Q: The target is an NADH:ubiquinone oxidoreductase intermediate-associated protein 30 domain-containing protein from Bacteroidota.

Target sequence: MNYLFGIIILTTLMNRQILFDFNKNADIQGWKIVDDAVMGGISSGSFKLSPDGHGVFEGAVSLENNGGFSLVRYPFDKMKTNKDSKIIIKLKGDGKKYQLRIKDNSSNYYWYISSFATSGDWQEIEIPLQDMYPSFRGRKMDLPNFSKNYIEEIAFLIGNKKAEKFKLIIDKIELN

Starting minibinder: NETEEEEKELIKTLSKKEKKEYKEFEVYFEIWREMNNPPGVYPTIEQIKEAFKKFKKYLEEQEQ

This is the structural model for those sequences.
């Protein structure tokens, strides 16, 4: 039996959990830049809270001294996941490609990885955890894509095998 | 391969602190290798030891 006079608002309840919200009062001290200086490179990245309440990951990648990357990482109190979980990011890039990296345990020696393109405009990207592949030493591991029950670390990486300036602006990161 | 076996032996010799540092180093060594080497080209154990030494120096410089 169809009813025609009820307004059925088919709103999906947003079960999005805030992983990090870069509002104007955010404390970003837990976000740490790790440049290729760890291996002798000279790339230079920074991570700052803008006056508008955004996380700004910017700098310059150099290939000198066998460098080629800048990374910002953030460990957090673990968040529960399931097979349908995805990371949702509202961001504004510079047209360059970045990697999202996650760990289910900060002591793991490998990351789960997904690359994403940026447009230069504000966009919302969705990265299903089940699409994130494990990588070790530049090789996809012979292990399944992400299927763990928790995440406790996230990172953004720029490393496109060329010298370039970069800027990635992040408004909010959610787990859904 | 032969380098992977040598690396396993190296890790056995590390202190508890150094084993934790080595796990972190492996993450950045993985990124560095991907950026700087064709697929299937592996570093020598000497290159790994030198890279880990640089990484430990970096960690010391971050502690003040």

A: All structures and outcomes here are computed predictions of the binding interface, not measurements.

Q: What does W32Y do in the binder's second helix?

A: The starting design has no reliable placement on the target, so Trp32 has no contacts to report. The mutant ranks about the same and is equally unsettled. The starting design remains the template, the best design so far, on which each mutant is built.

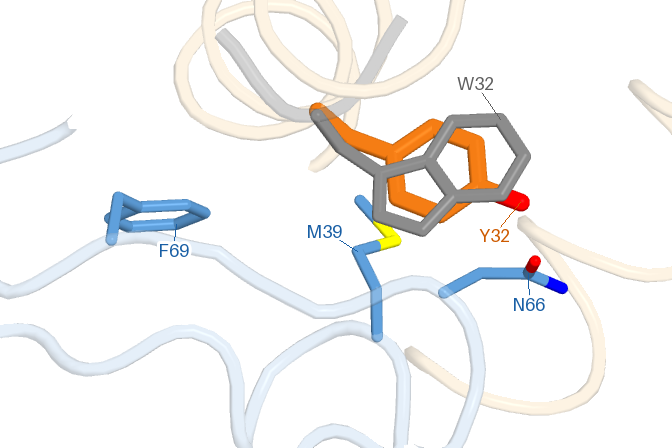
W32Y near target Met39, Asn66 and Phe69, with the old side chain gray, the new one orange and target residues blue. Dashes in these pictures mark polar contacts in a single prediction; a bond that most other predictions lack is treated as absent in the text.

Q: And Y22F, in the same helix?

A: Tyr22 has no assignable partner either. The predicted effect is neutral: removing its hydroxyl leaves the binder's position uncertain.

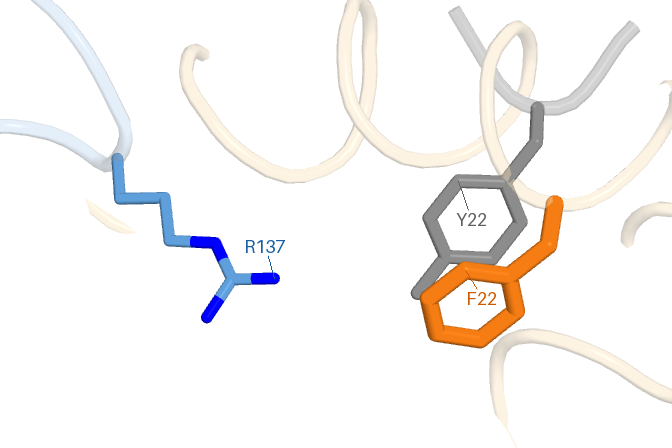
Y22F with target Arg137.

Q: What about F25I+R33Y?

A: Phe25 and Arg33 also lie in helix 2, with no dependable contacts. The ranking hardly moves, and there is still no clear binding arrangement to interpret.

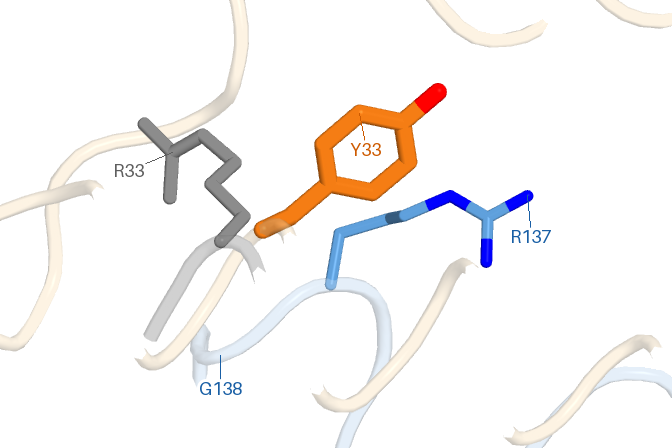
R33Y with target Arg137 and Gly138.

Q: How does R33W fare?

A: It replaces that same arginine, and it ranks far better, becoming the template. The binder now has a defined position, with Trp33 against target Arg137. A broad indole ring suits arginine's flat guanidinium group, and the edit may also relieve repulsion between positive charges. Charge removal alone seems insufficient, since tyrosine brings no gain alongside F25I.

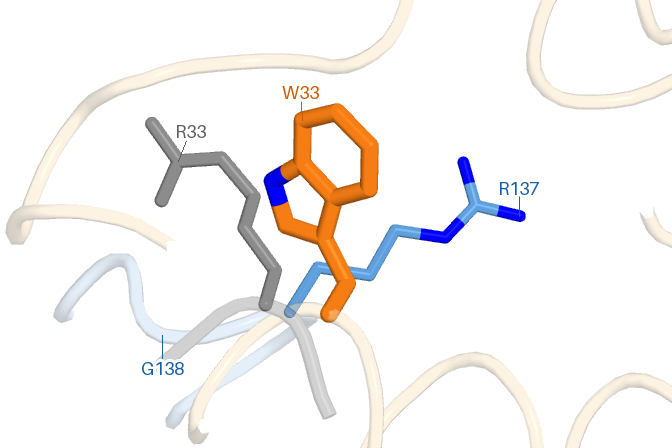
R33W with target Arg137 and Gly138.

Q: What happens with E7Y+N36S+G40Y?

A: Glu7 in helix 1 forms a salt bridge with target Arg137. Asn36 in helix 2 rests on target Asn66 and hydrogen-bonds to its backbone, while loop residue Gly40 grazes target Gly138. The mutant ranks worse. Ser36 keeps the hydrogen bond but not the packing, neither tyrosine finds a lasting partner, and binder Glu4 loses its salt bridge to target Arg139. Lost charge pairing may contribute, though no edit is isolated.

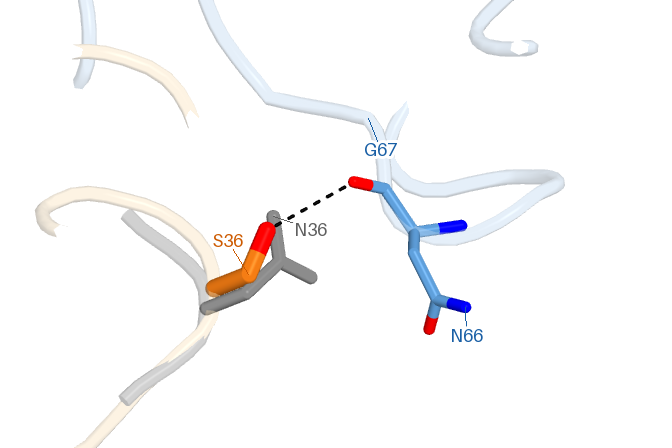
N36S with target Asn66 and Gly67.

Q: And E7Q+Y58M?

A: Glu7 pairs with target Arg137, and Tyr58 in helix 3 covers target Ala37 and Val38. This mutant is predicted to bind far worse, and it cannot be placed reliably. Disturbing separate parts of the interface at once may be the cause.

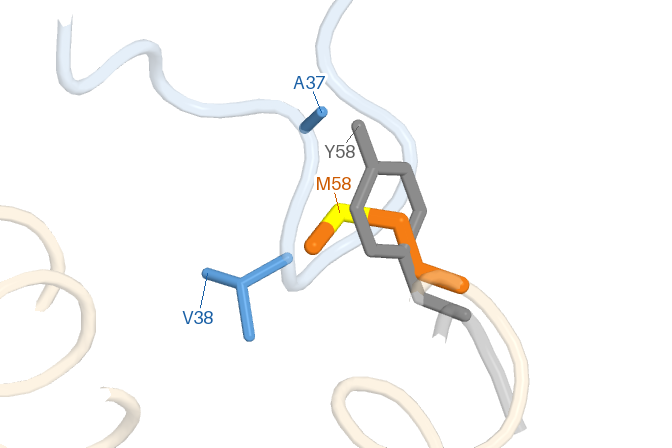
Y58M with target Ala37 and Val38.

Q: What does the charge reversal E34R do?

A: Glu34 in helix 2 makes a salt bridge with target Arg101 and lies against target Gly138. The mutant comes out about level, so the template stays. Arg34 keeps the Gly138 contact but sits near the like charge of Arg101, while binder Glu26 gains packing with target Tyr109. That salt bridge appears dispensable in this setting.

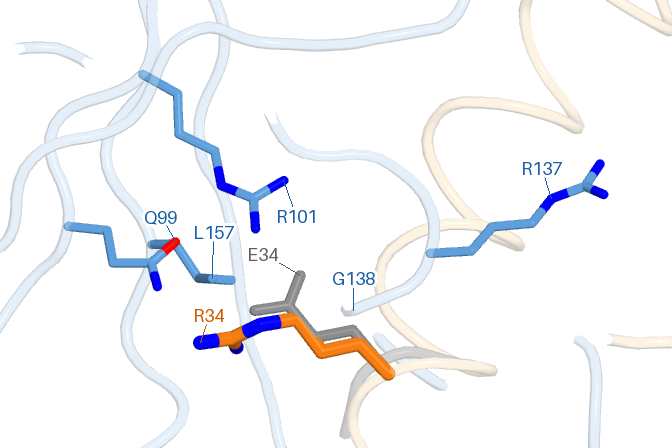
E34R with target Gln99, Arg101, Arg137, Gly138 and Leu157.

Q: How about Y28K+K54L?

A: Tyr28 in helix 2 sits against target Val34, Asp35 and Val38, whereas Lys54 in helix 3 has no consistent contact. The predicted effect is strongly negative, and the binder's placement becomes uncertain. Putting a charge where a ring meets valines is the likelier cause, although K54L could contribute.

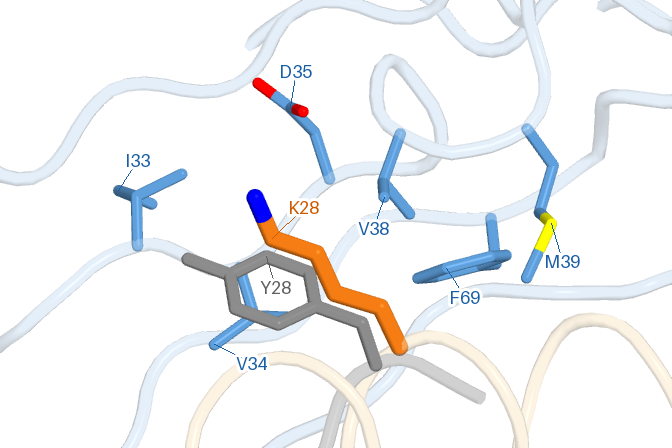
Y28K with target Val34, Asp35, Val38, Met39 and Phe69.

Q: What about E7Q+W33Y?

A: Both old residues engage target Arg137, Glu7 by charge and Trp33 by packing. The mutant ranks far worse. Gln7 hydrogen-bonds to that arginine and Tyr33 still lies against it, but binder Glu4 loses its salt bridge to target Arg139, and binder Val27 leaves target Val34. A neutral amide and a smaller ring may hold Arg137 less well, letting the binder shift.

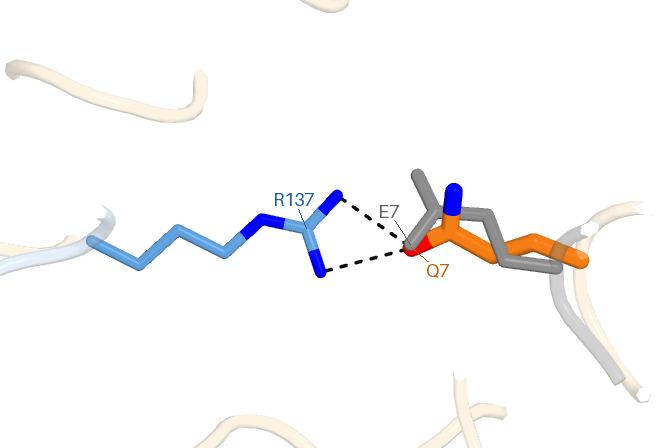
E7Q with target Arg137.

Q: And F29L+E30K in helix 2?

A: Phe29 leans on target Arg137. Glu30 contacts target Phe136 and Arg137 and forms a salt bridge with target Arg101. The pair comes out far behind in the prediction, with no trustworthy placement. Lysine between these arginines is probably repelled, and losing the neighboring ring may add to the cost.

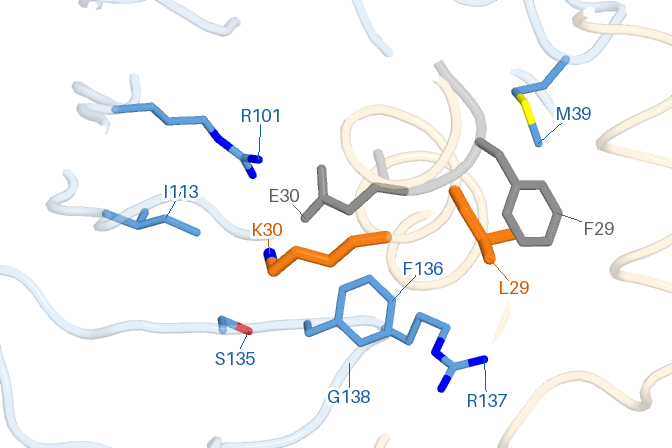
F29L+E30K with target residues including Arg101, Phe136 and Arg137.

Q: What does V27I+E30D do?

A: Val27 in helix 2 touches target Val34 and Arg73, and Glu30 has the contacts just described. This mutant ranks better and becomes the template. Ile27 keeps the same partners. Asp30 gives up the bridge to target Arg101, stays against Phe136 and Arg137, and hydrogen-bonds to the Arg137 backbone. The shorter acid may fit this loop more closely, or isoleucine may fill its space better; their shares cannot be separated.

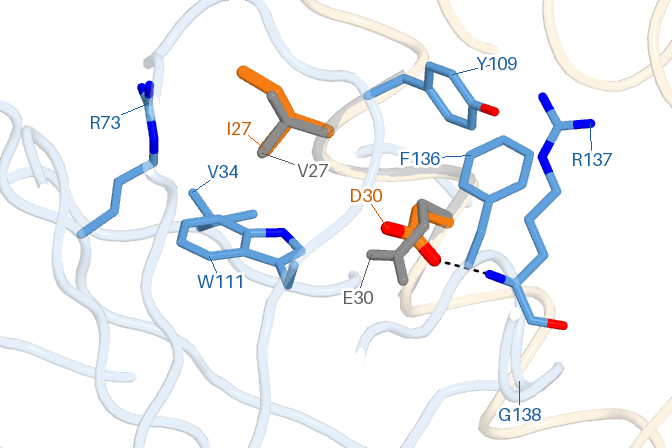
V27I+E30D with target residues including Val34, Arg73, Phe136 and Arg137.

Q: How does Q47E compare?

A: Gln47 in helix 3 makes no persistent contact with the target. The ranking is essentially unchanged, which fits Glu47 making none either. The edit is not kept.

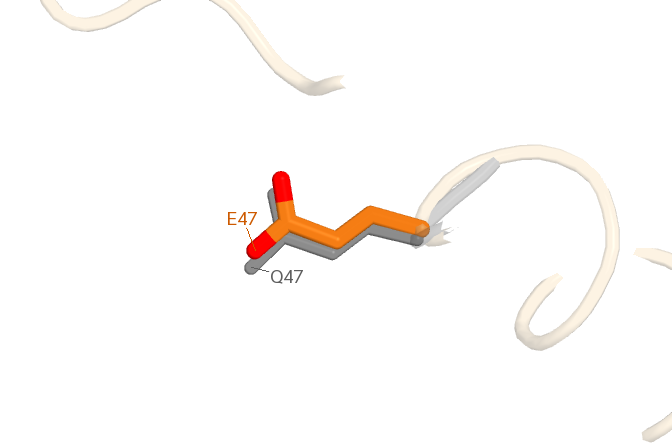
Q47E, with no target residue close enough to draw.

Q: What about D30I+W32Y?

A: Asp30 holds the backbone of target Arg137. Trp32 lies against target Met39, Asn66 and Phe69 and hydrogen-bonds to the Asn66 backbone. The mutant is predicted to bind far worse. Ile30 touches target Trp111, Phe136 and Arg137 without the hydrogen bond, and Tyr32 retains only Met39. Binder Tyr28 moves from target Val34 to Asp36 and Met39, bonding to the latter's backbone. Losing aspartate's polar grip is a plausible cause, but this pair does not isolate it.

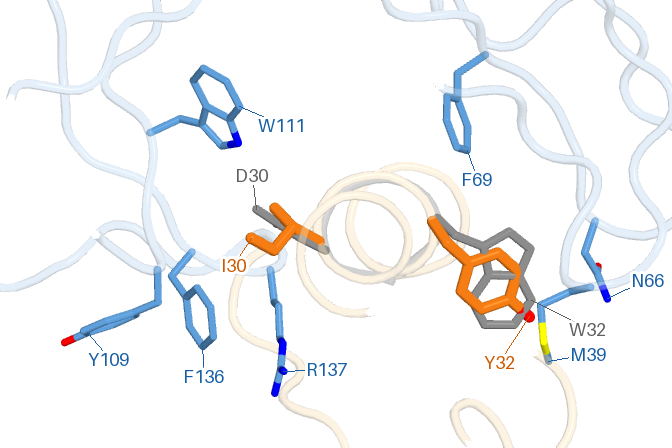
D30I+W32Y with target Met39, Asn66, Phe69, Trp111, Phe136 and Arg137.

Q: And D30W+G40H?

A: Asp30 sits against target Phe136 and Arg137, while Gly40 only brushes target Gly138 and Arg139. The predicted effect is large and negative. Trp30 touches just Arg137, and His40 has no stable partner. Binder Phe29 and Trp33 both lose target Arg137, and binder Ile31 loses target Leu157, suggesting that added bulk pushes helix 2 out of position.

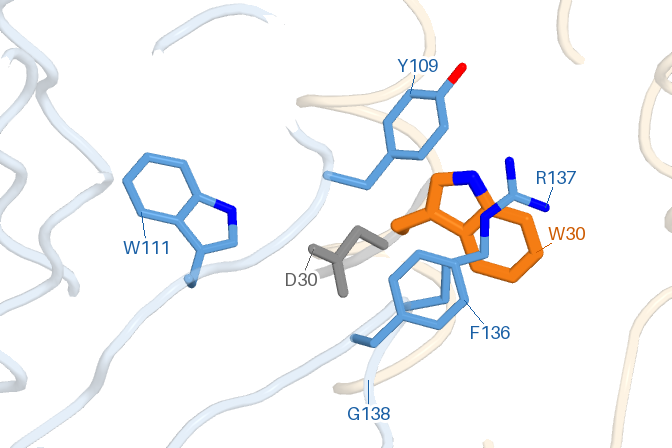
D30W with target Tyr109, Trp111, Phe136, Arg137 and Gly138.

Q: What happens with E4D+Y42Q+Y58Q?

A: Glu4 in helix 1 forms a salt bridge with target Arg139, which loop residue Tyr42 engages through packing and a hydrogen bond. Tyr58 covers target Ala37 and Val38. The mutant ranks about level, leaving the template in place. Asp4 scarcely reaches Arg139, Gln42 keeps only the packing, and Gln58 keeps only Val38. Binder Gly40 gains a backbone-to-backbone hydrogen bond with target Gly138. Either the lost contacts matter little or this bond compensates.

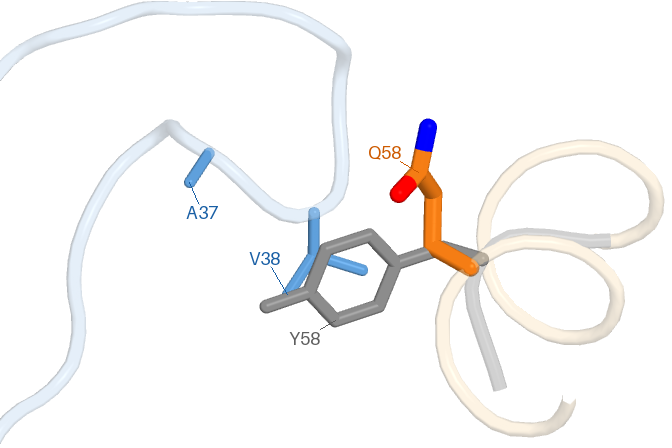
Y58Q with target Ala37 and Val38.

Q: How about D30F+M35V?

A: Asp30 bonds to the backbone of target Arg137, and Met35 in helix 2 nestles against target Phe69 and Gly159. The mutant ranks far worse and has no dependable binding position. Phenylalanine may crowd the target loop, while valine has less reach than methionine and suits a helix less well. Either could be responsible.

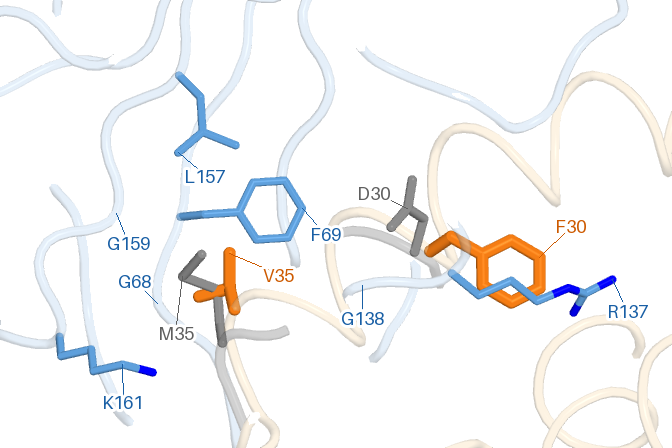
D30F+M35V with target residues including Phe69, Arg137 and Gly159.

Q: What does I27W do?

A: Ile27 rests on target Val34 and Arg73. The mutant comes out behind in the prediction. Trp27 keeps Arg73 and reaches target Leu71, Lys103, Trp111 and Glu153, but leaves Val34. A compact hydrophobic side chain seems to fit better than a large ring spread over largely charged neighbors.

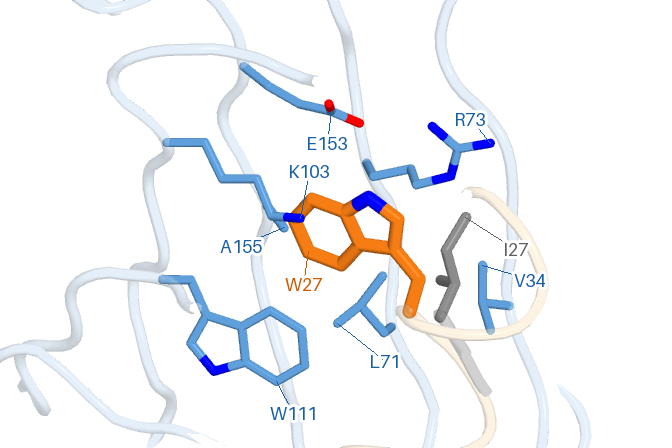
I27W with target Val34, Leu71, Arg73, Lys103, Trp111 and Glu153.

Q: And Y22Q+E26W+D30Y?

A: Tyr22 just skims target Arg137. Glu26 forms a salt bridge with that arginine, Asp30 bonds to its backbone, and both acids touch target Phe136. This mutant is predicted to bind far worse. Gln22 has no lasting contact, Trp26 turns to target Tyr109, and Tyr30 merely lies against Arg137, which binder Phe29 loses. Binder Ile27 trades target Val34 and Arg73 for Trp111, while binder Glu24 and Tyr28 pick up Arg73. Replacing the acids with rings probably dislodges the helix from the Arg137 loop.

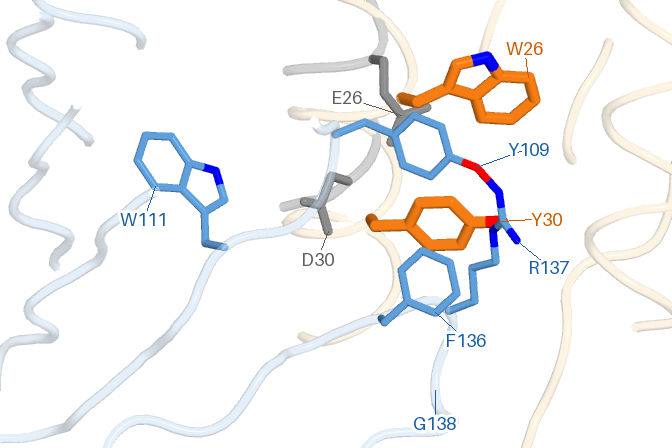
E26W+D30Y with target Tyr109, Trp111, Phe136, Arg137 and Gly138.

Q: What about L10Y+W32Y+Q47E?

A: Neither Leu10 in helix 1 nor Gln47 steadily touches the target, while Trp32 contacts target Met39, Asn66 and Phe69. The mutant ranks better and becomes the template. Tyr10 and Glu47 find no regular partner, and Tyr32 keeps only Met39. Binder Glu24 gains a salt bridge with target Arg73. Binder Tyr28 trades target Val34 for Asp36 and a hydrogen bond to the Met39 backbone, and binder Asp30 loses target Phe136.

The new polar contacts may help, but they do not clearly explain the gain or point to one edit, and Q47E alone is neutral. Because Tyr32 is tolerated here, D30I looks the likelier cause of the drop with D30I+W32Y.

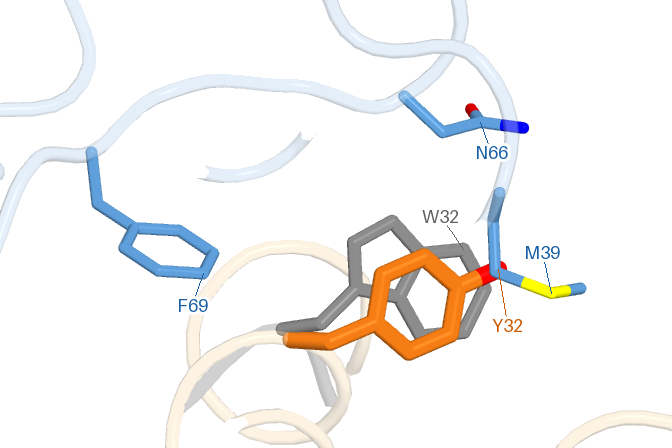
W32Y with target Met39, Asn66 and Phe69.

Q: Which design ranks best overall?

A: The one carrying L10Y+V27I+E30D+W32Y+R33W+Q47E. It ranks far better than the start, and its interface is predicted with confidence.

Final sequence: NETEEEEKEYIKTLSKKEKKEYKEFEIYFDIYWEMNNPPGVYPTIEEIKEAFKKFKKYLEEQEQ

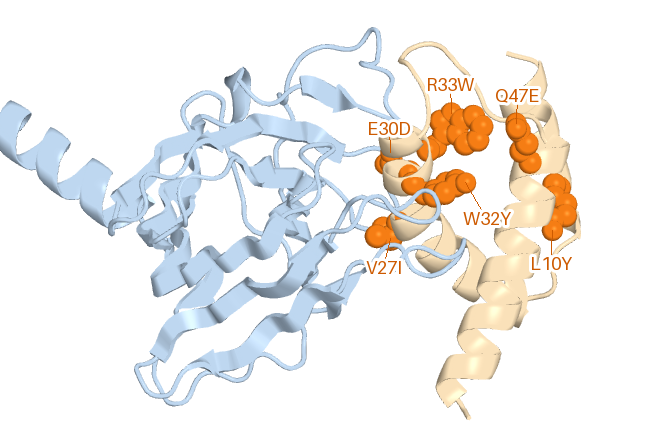
The final complex, with the target pale blue, the binder pale orange and side chains that differ from the start as orange spheres.

Q: What does this target want from a binder?

A: The predictions favor an interface carried by helix 2, with rings and acids surrounding target Arg137. Binder Trp33 has the clearest support, as the only single edit giving a large gain. Phe29 packs against the same arginine, Glu7 and Glu26 pair with its charge, and Asp30 bonds to its backbone.

They also favor hydrophobic coverage nearby: compact Ile27 on target Val34 and Arg73, Tyr28 on the target's Asp36 to Met39 loop, and Ile31 and Met35 on target Phe69. Binder position 32 accepts tryptophan or tyrosine against target Met39, and Asn36 bonds to the backbone of target Asn66. Binder positions 4, 34, 42, 47 and 58 tolerate at least some changes.

The predictions disfavor tryptophan at binder position 27. Mutants that put lysine, isoleucine or an aromatic ring at 30, put lysine at 28, or remove the acid at 7 or 26 also fall behind, although those edits always come with others, so their individual costs are inferred.